A helical minibinder against Cmr5

The surface that this binder covers on Cmr5, a bacterial protein associated with the CRISPR type III-B/RAMP module, is built mostly from helices. It offers a patch of aliphatic and aromatic side chains, along with polar and charged ones.

The target sequence is: MNTTAQKSSTSHPRPTLEQLRAQDAWRRAEVVKNESGQKYDKYVDAAKALPALIMNSGLMQVLAFCQEKGQKESGWHYGRVAADLRDWLQQRFPQRFPSAEFEPFMNQLMQASPQDFQAITAEAFAWLRWLRQMASARQGRD

The starting design, a minibinder of 77 residues, is: MSRRERRRLIRYYRRIVRFLFRYWRERDNGGDLEVTMVVNVLRRLLEMIDNGELDDPEYFEEFLFLMNFVLDAFENA

Co-folded model of the target and the binder:
């Protein structure tokens, strides 16, 4: 007896990908706000700059820059935004990225086909658009 | 921000970006990832100014985010 398991989208509403991106960005911004103290504004600044940095320099160069800067306390915000981005991309592409750790993540990016690389980069932009807004919404005296 | 105020600010930023571009480019030998990346961002900022892209408010906002990035890099240089 063959049963079809391909009708999950017709049985019950599931969050859209946009909703999943927004939910993840809101949750991560909350965690960072609660953990970062005075560093939070720098995290927001990094999140605001990252899409344009990726557009200008490419995803791999930006991730490498953020990792290097994040090794020092003064660059913590770059390291944290990049780590959060890698975590999200790992969740979105779990077969491509078995790990969100920097070295294995970058090894997989270096092996991605042009089509896969473009899809991963587009996802990064889509998620960062939500992170930029959600992180900014948590700034201020509240 | 009015269109007139934005254009005044852009002229001011152009002078700063040109200075920073010369400063960082002279130090770019290809061996420092940060220096190379900052130079490339400064080149992009100059292109945005020179090509008239900053008349679009969305591009102007991205320009300000990148300006903040290069100023942050300079403060920590």
């Amino acid at each position: 007896m063959n049963t079809t398991a391909q009708k999950s989208s017709t049985s019950h509403p599931r969050p859209t990908l946009e909703q999943l991106r927004a939910q993840d960005a809101w949750r991560r911004a909350e965690v960072v706000k609660n953990e970062s103290g005075q560093k939070y504004d720098k995290y927001v600044d990094a999140a605001k700059a990252l899409p344009a940095l990726i557009m200008n320099s490419g995803l791999m160069q930006v991730l490498a820059f953020c990792q290097e800067k994040g090794q020092k306390e003064s660059g913590w915000h770059y390291g944290r935004v990049a780590a959060d981005l890698r975590d999200w991309l790992q969740q979105r592409f779990p077969q491509r990225f078995p790990s969100a750790e920097f070295e294995p993540f970058m090894n997989q990016l270096m092996q991605a086909s042009p089509q896969d690389f473009q899809a991963i980069t587009a996802e990064a932009f889509a998620w960062l658009r939500w992170l930029r807004q959600m992180a900014s919404a948590r700034q201020g005296r509240d | 921000m009015s269109r007139r105020e934005r254009r005044r600010l852009i002229r001011y930023y152009r002078r700063i970006v040109r200075f920073l571009f010369r400063y960082w480019r002279e130090r770019d030998n290809g061996g420092d990832l940060e220096v190379t990346m900052v130079v490339n961002v400064l080149r992009r900022l100059l292109e945005m100014i020179d090509n008239g892209e900053l008349d679009d408010p969305e591009y102007f906002e991205e320009f300000l985010f990148l300006m903040n990035f290069v100023l942050d890099a300079f403060e920590n240089a």

The binder's second helix lies against target residues that include N56, Q61, V62, F65 and K69, while its third helix meets K48, A52, L53, Y78 and R132, among others. Both chains have an F65, so we need to watch which is meant. Every structure and every effect on binding here comes from a computer model's assessment of the interface, and nothing is measured. Each mutant is made from the working design, the best one so far, and compared with it.

What happens with E62Q, in the binder's third helix? Prediction: the mutant ranks lower. Binder E62 forms a salt bridge with target R132, whereas the glutamine finds no lasting partner. The two side chains are nearly the same size, so the missing negative charge is the likely cause.

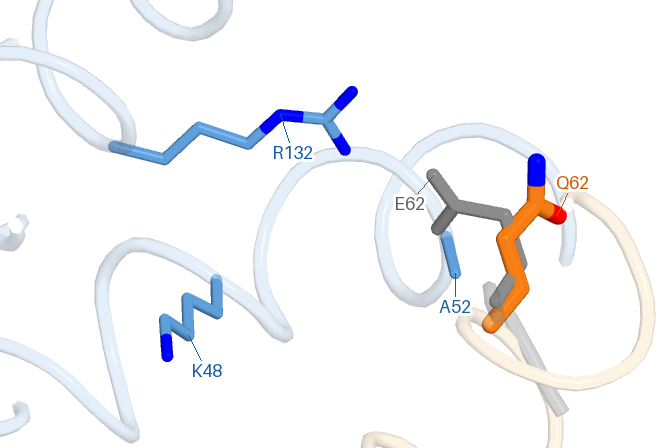
E62Q is shown with the old side chain in gray, the new one in orange, and target K48, A52 and R132 in blue. These views use one predicted model apiece and draw its polar contacts as dashes; the discussion ignores those that don't recur across predictions.

How does N40Y fare, in the second helix? Prediction: it ranks far lower. Binder N40 makes a hydrogen bond involving the backbone with target N56, and with tyrosine there the binder can no longer be placed reliably. A large ring may not fit where a small amide approaches the target so closely.

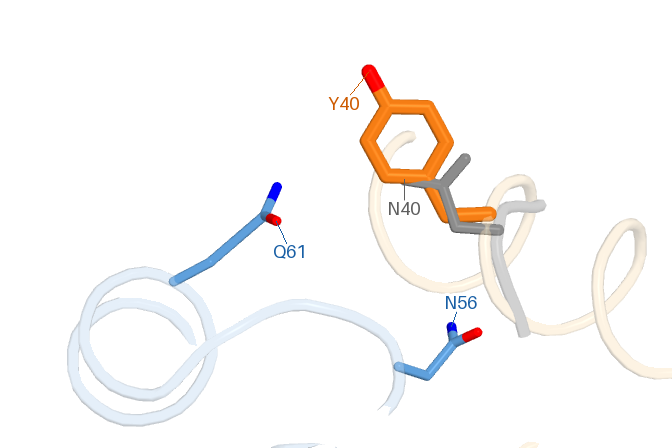
N40Y is shown with target N56 and Q61.

Suppose we make L33F and E34K together, early in the second helix? Prediction: the pair ranks far lower. Binder L33 rests against target Q61, A64 and F65, and binder E34 lies along target F65 and K69, forming a salt bridge with the lysine. The mutant's placement is uncertain. Lysine facing lysine could repel, and the new ring could crowd its neighbours, but we cannot separate the two effects.

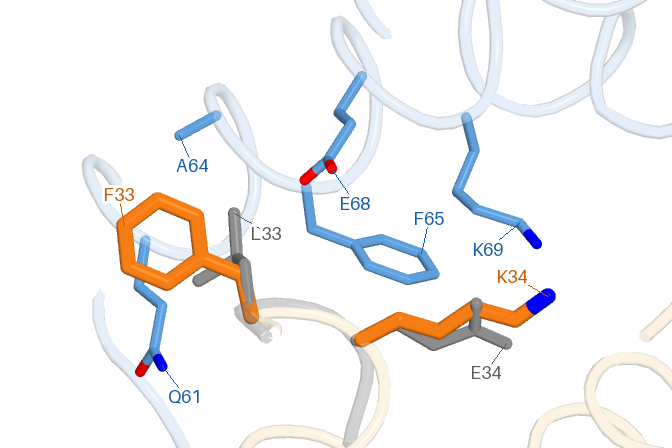
L33F and E34K are laid onto the earlier design's pose, beside target Q61, A64, F65, E68 and K69.

What of F65M with F69Y, both in the binder's third helix? Prediction: this mutant ranks far lower. Binder F65 leans on target K48 and R132, whose long side chains offer a ring some nonpolar surface, and binder F69 sits among target L53, F65 and Y78. No dependable arrangement emerges for the mutant. Losing one ring might be costly, as might adding a hydroxyl to the other in greasy surroundings.

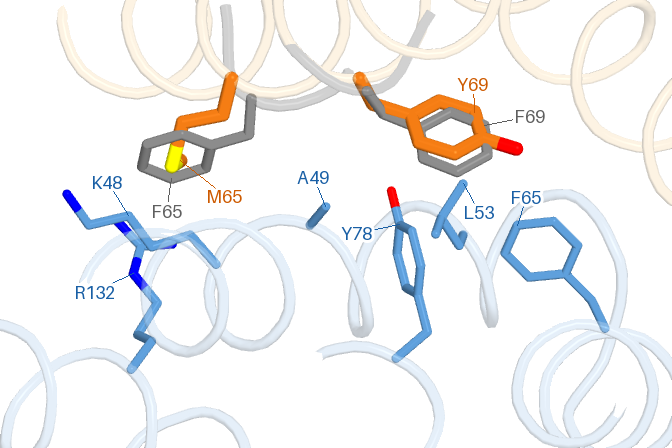
F65M and F69Y appear with target K48, A49, L53, F65, Y78 and R132.

Where does the binder substitution F65P land? Prediction: it ranks far lower than the working design. Proline still touches target K48 and reaches A49, but gives up the ring's contact with R132. The salt bridge from binder E62 to target R132 goes too, as does the contact of binder M37 with target L53. Proline cannot donate a helical hydrogen bond, so a distorted helix may explain why the losses spread.

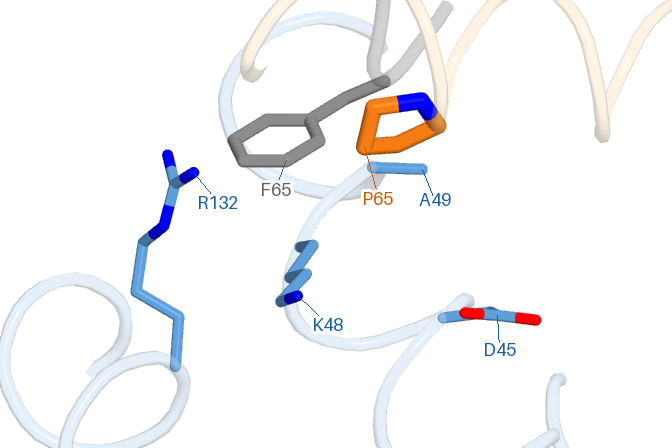
F65P is shown with target D45, K48, A49 and R132.

What do you expect from E62K and L66F, a turn apart on the third helix? Prediction: together they rank far lower. Before the change, binder E62 pairs with target R132 and binder L66 lies against target A52 and L53. Afterwards the complex is too uncertain to read. Charge repulsion at the arginine and crowding by the phenylalanine are both plausible, and neither is isolated.

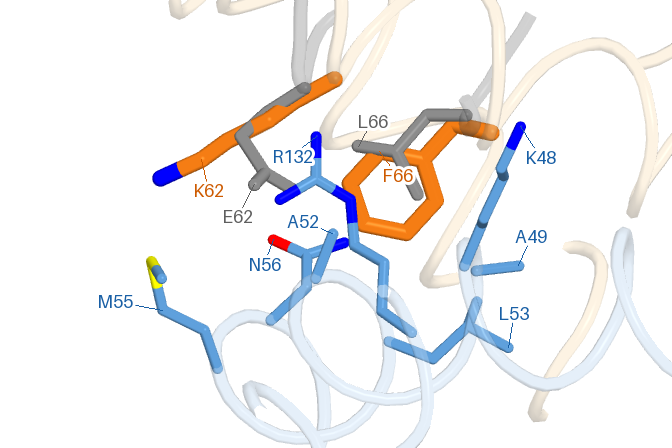
E62K and L66F appear with target residues including A52, L53 and R132.

And L66K alone? Prediction: the ranking is far lower. The leucine's contact with target A52 and L53 gives way to a binder with no settled position. Those target side chains cannot compensate a charge, which suggests that a long, charged residue is hard to accommodate against them.

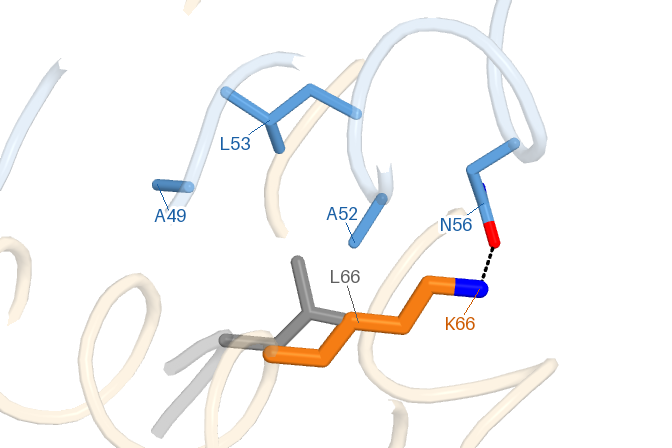
L66K is shown with target A49, A52, L53 and N56.

What does F69M do in the binder's third helix? Prediction: the methionine mutant ranks far lower. Phenylalanine nestles among target L53, F65 and Y78, and without it the binder is not placed with any certainty. Methionine is also hydrophobic, so this site seems to ask for something more, probably a flat, rigid ring to meet the target's own aromatics.

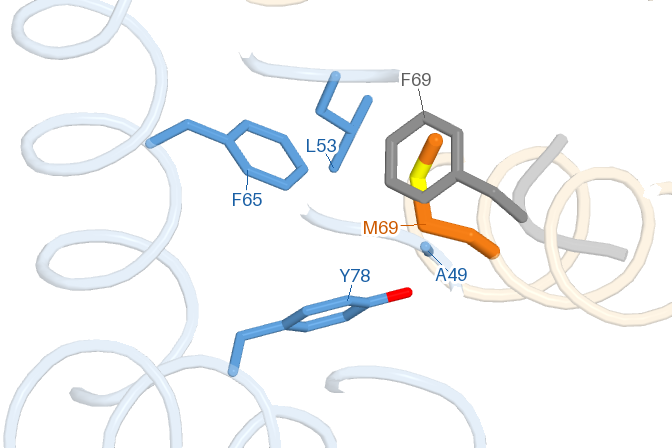
F69M is shown with target A49, L53, F65 and Y78.

How about L33M in the second helix with D72W in the third? Prediction: the mutant ranks higher. Binder D72 has a salt bridge to target K42 and a hydrogen bond to target Y78. Tryptophan trades these for broad contact with target F65, K69, H77 and Y78 and the loop residues S74 and G75, plus a hydrogen bond to the backbone of S74. Meanwhile binder M33 keeps the leucine's contact with target Q61 but loses A64 and F65. The newly covered surface makes the indole a tempting explanation, although neither substitution is tested alone. Both enter the working design.

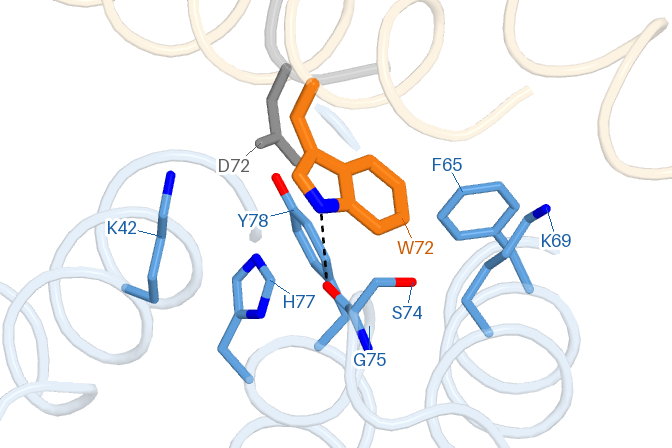
D72W is shown with target K42, F65, K69, S74, G75, H77 and Y78.

On this background, what comes of L66S in the third helix? Prediction: serine ranks higher, and it is carried forward. Where leucine presses on target A52 and L53, serine only grazes A52, and binder W72 also loses touch with target G75. The contacts do not explain the gain. Perhaps a small side chain lets the helix settle more comfortably, which would fit the earlier outcomes with lysine and, less directly, phenylalanine.

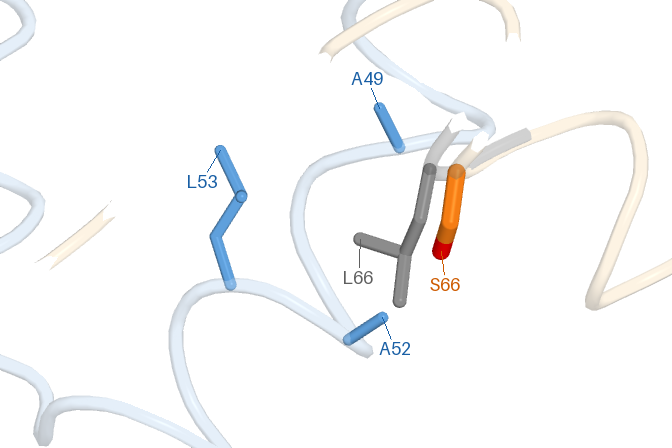
L66S is shown with target A49, A52 and L53.

What does E62Q do now that the binder carries M33, S66 and W72? Prediction: here it ranks far lower. The salt bridge with target R132 dwindles to a faint touch. Elsewhere binder M37 loses target Q61, while binder W72 regains target G75. The charge again seems to matter, and the larger drop shows that the cost of a substitution can depend on its background.

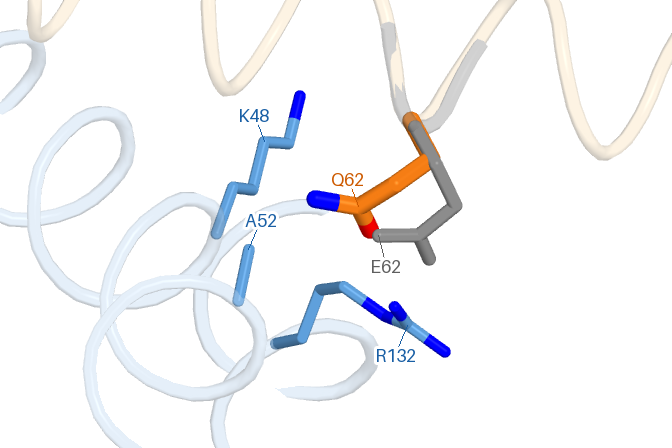
E62Q appears with target K48, A52 and R132.

What would you guess for E58D with F74R, toward opposite ends of the binder's third helix? Prediction: this combination ranks far lower. Neither position holds a steady contact with the target before or after, although binder M37 loses its contact with target Q61. Direct contacts therefore explain little, and an effect on the binder's own fold is one possibility.

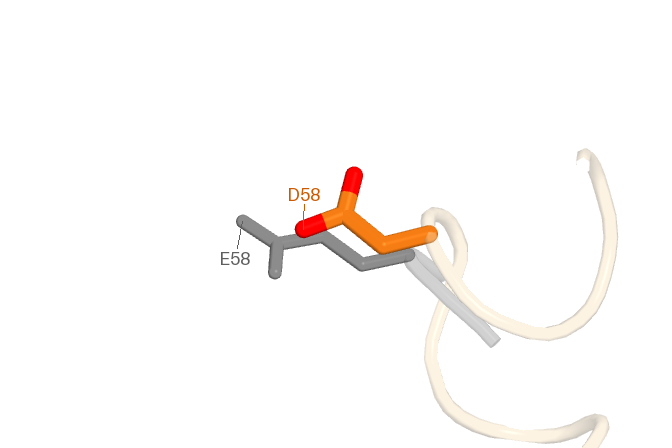
E58D is shown, with no target residue near enough to draw.

Then what about E58D by itself? Prediction: it ranks about level with the working design, which stays as it is. Aspartate, like glutamate, makes no persistent contact with the target, and it preserves the charge. This points to F74R, alone or in combination, as the source of the previous drop. Binder F74 may help hold the helices together in a way that arginine cannot.

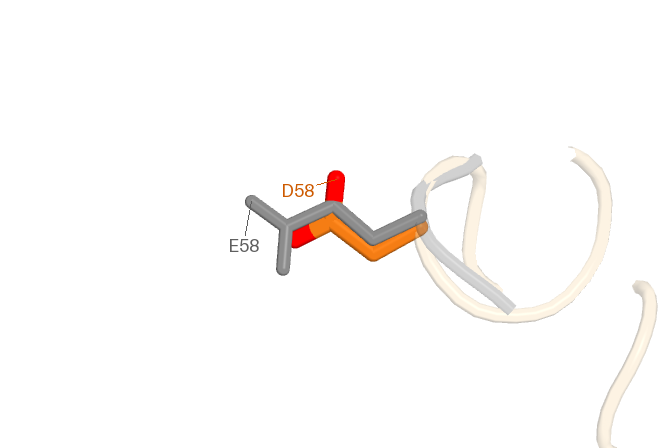
E58D is seen in close-up, with no target residue within drawing range.

How does the third helix take V70F? Prediction: the mutant ranks far lower. Binder V70 has no steady partner on the target, yet with phenylalanine the binder's position becomes doubtful. No contact of the valine accounts for this. The larger side chain might disturb the binder's internal packing or displace its neighbour, binder F69.

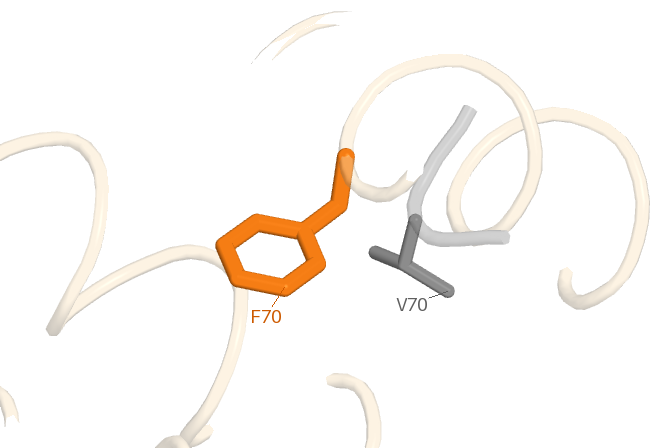
V70F is shown, with no target residue close enough to include.

What if the binder receives E62Q and F65D at once? Prediction: the pair ranks lower. Binder Q62 has no lasting contact in place of the salt bridge to target R132. Binder D65, however, forms its own bridge to that arginine, where the ring used to lie, and stays against target K48. This replacement may be why the drop is milder than for E62Q alone on the same design.

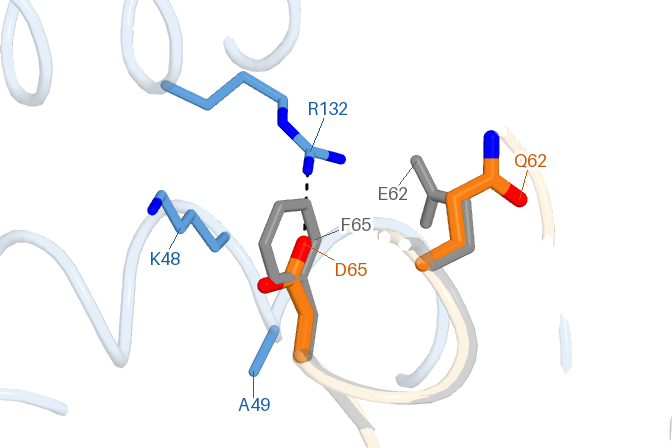
E62Q and F65D appear with target K48, A49 and R132.

Where would you place the binder substitution F69V? Prediction: valine ranks far lower. The ring's contacts with target L53, F65 and Y78 give way to an unreliable model of the complex. Valine is probably too short to fill the site, and it is less suited to a helix. Taken with the methionine mutant, this suggests that being nonpolar is not enough here.

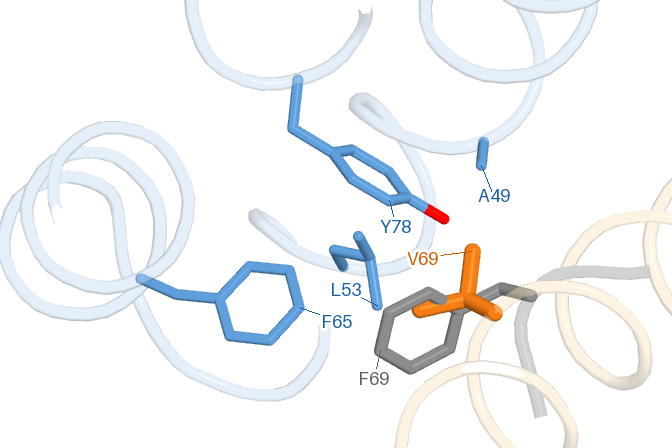
F69V is shown with target A49, L53, F65 and Y78.

What does F65D do when binder E62 is left in place? Prediction: it ranks lower than the working design. Binder D65 keeps the contact with target K48 and replaces the ring's packing against target R132 with a salt bridge, but binder E62 loses its own bridge. Binder M33 also picks up target A64. The two acids appear to compete for one arginine, so the binder gives up a ring merely to move a charge pair.

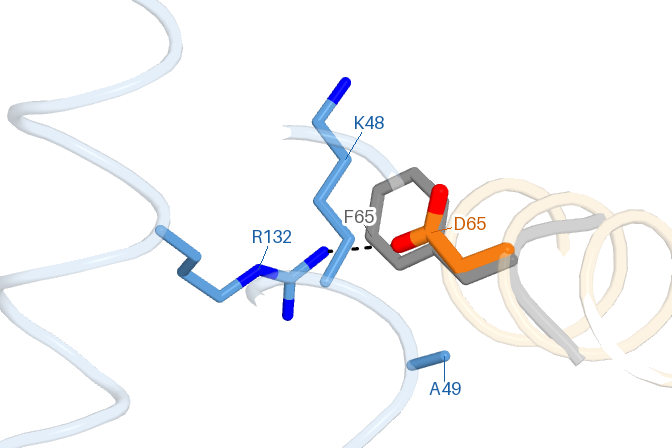
F65D is shown with target K48, A49 and R132.

And M33Q in the second helix, combined with E62Q in the third? Prediction: the result ranks far lower. Binder Q33 retains the backbone hydrogen bond with target Q61 but not the methionine's packing, and binder Q62 only brushes target A52 instead of pairing with R132. Binder E34 stops packing against target K69 and comes near the like-charged target E68, while binder F65 parts from target R132. Binder W72 does regain target G75. Since E62Q alone already ranks far lower, we cannot tell how much M33Q contributes.

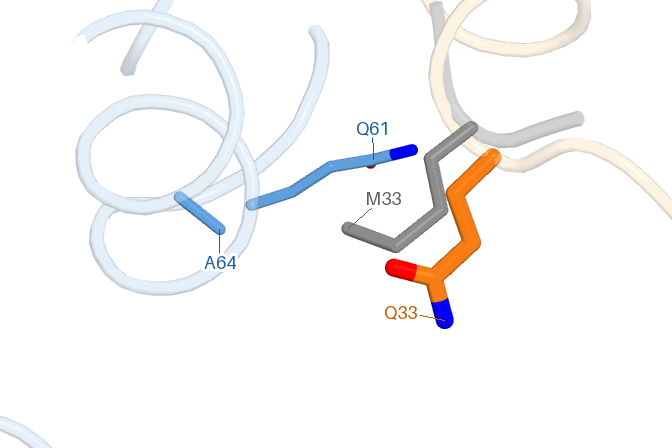
M33Q is shown with target Q61 and A64.

The best design overall carries L33M, L66S and D72W. It ranks higher than the start, and its interface is predicted with confidence. Its sequence is: MSRRERRRLIRYYRRIVRFLFRYWRERDNGGDMEVTMVVNVLRRLLEMIDNGELDDPEYFEEFLFSMNFVLWAFENA

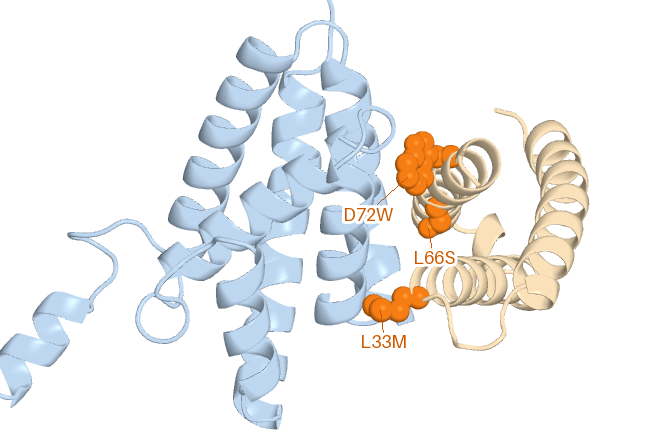
The whole final complex is shown with the target in pale blue, the binder in pale orange, and the side chains that differ from the start as orange spheres.

So what does Cmr5 want from a binder? On the third helix, the predictions favor aromatic side chains: phenylalanine at binder position 69 against target L53, F65 and Y78, and phenylalanine at position 65 against target K48 and R132. They also favor tryptophan at 72, reaching target H77, Y78 and the loop at S74, though its gain is seen only together with methionine at binder position 33. Glutamate is preferred at binder position 62, where it pairs with target R132, and a small serine is preferred to leucine at 66, facing target A52.

On the second helix, the favored design sets M33 against target Q61 and pairs E34 with target K69. Binder M37 covers target S57, Q61, V62 and F65, binder N40 hydrogen bonds to target S57, and binder R44 rests on target N56. Binder M37 and R44 are never varied, nor is the third helix's N76, which hydrogen bonds to target S74, so their roles rest on modelled contacts alone.

The predictions argue against removing the charge at binder position 62, putting proline or aspartate at 65 or lysine at 66, swapping the ring at 69 for methionine or valine, and adding a bulky ring at 40 or 70. They also advise care with L33F plus E34K and with F74R. Even binder positions that make no steady contact with the target can matter greatly to predicted binding.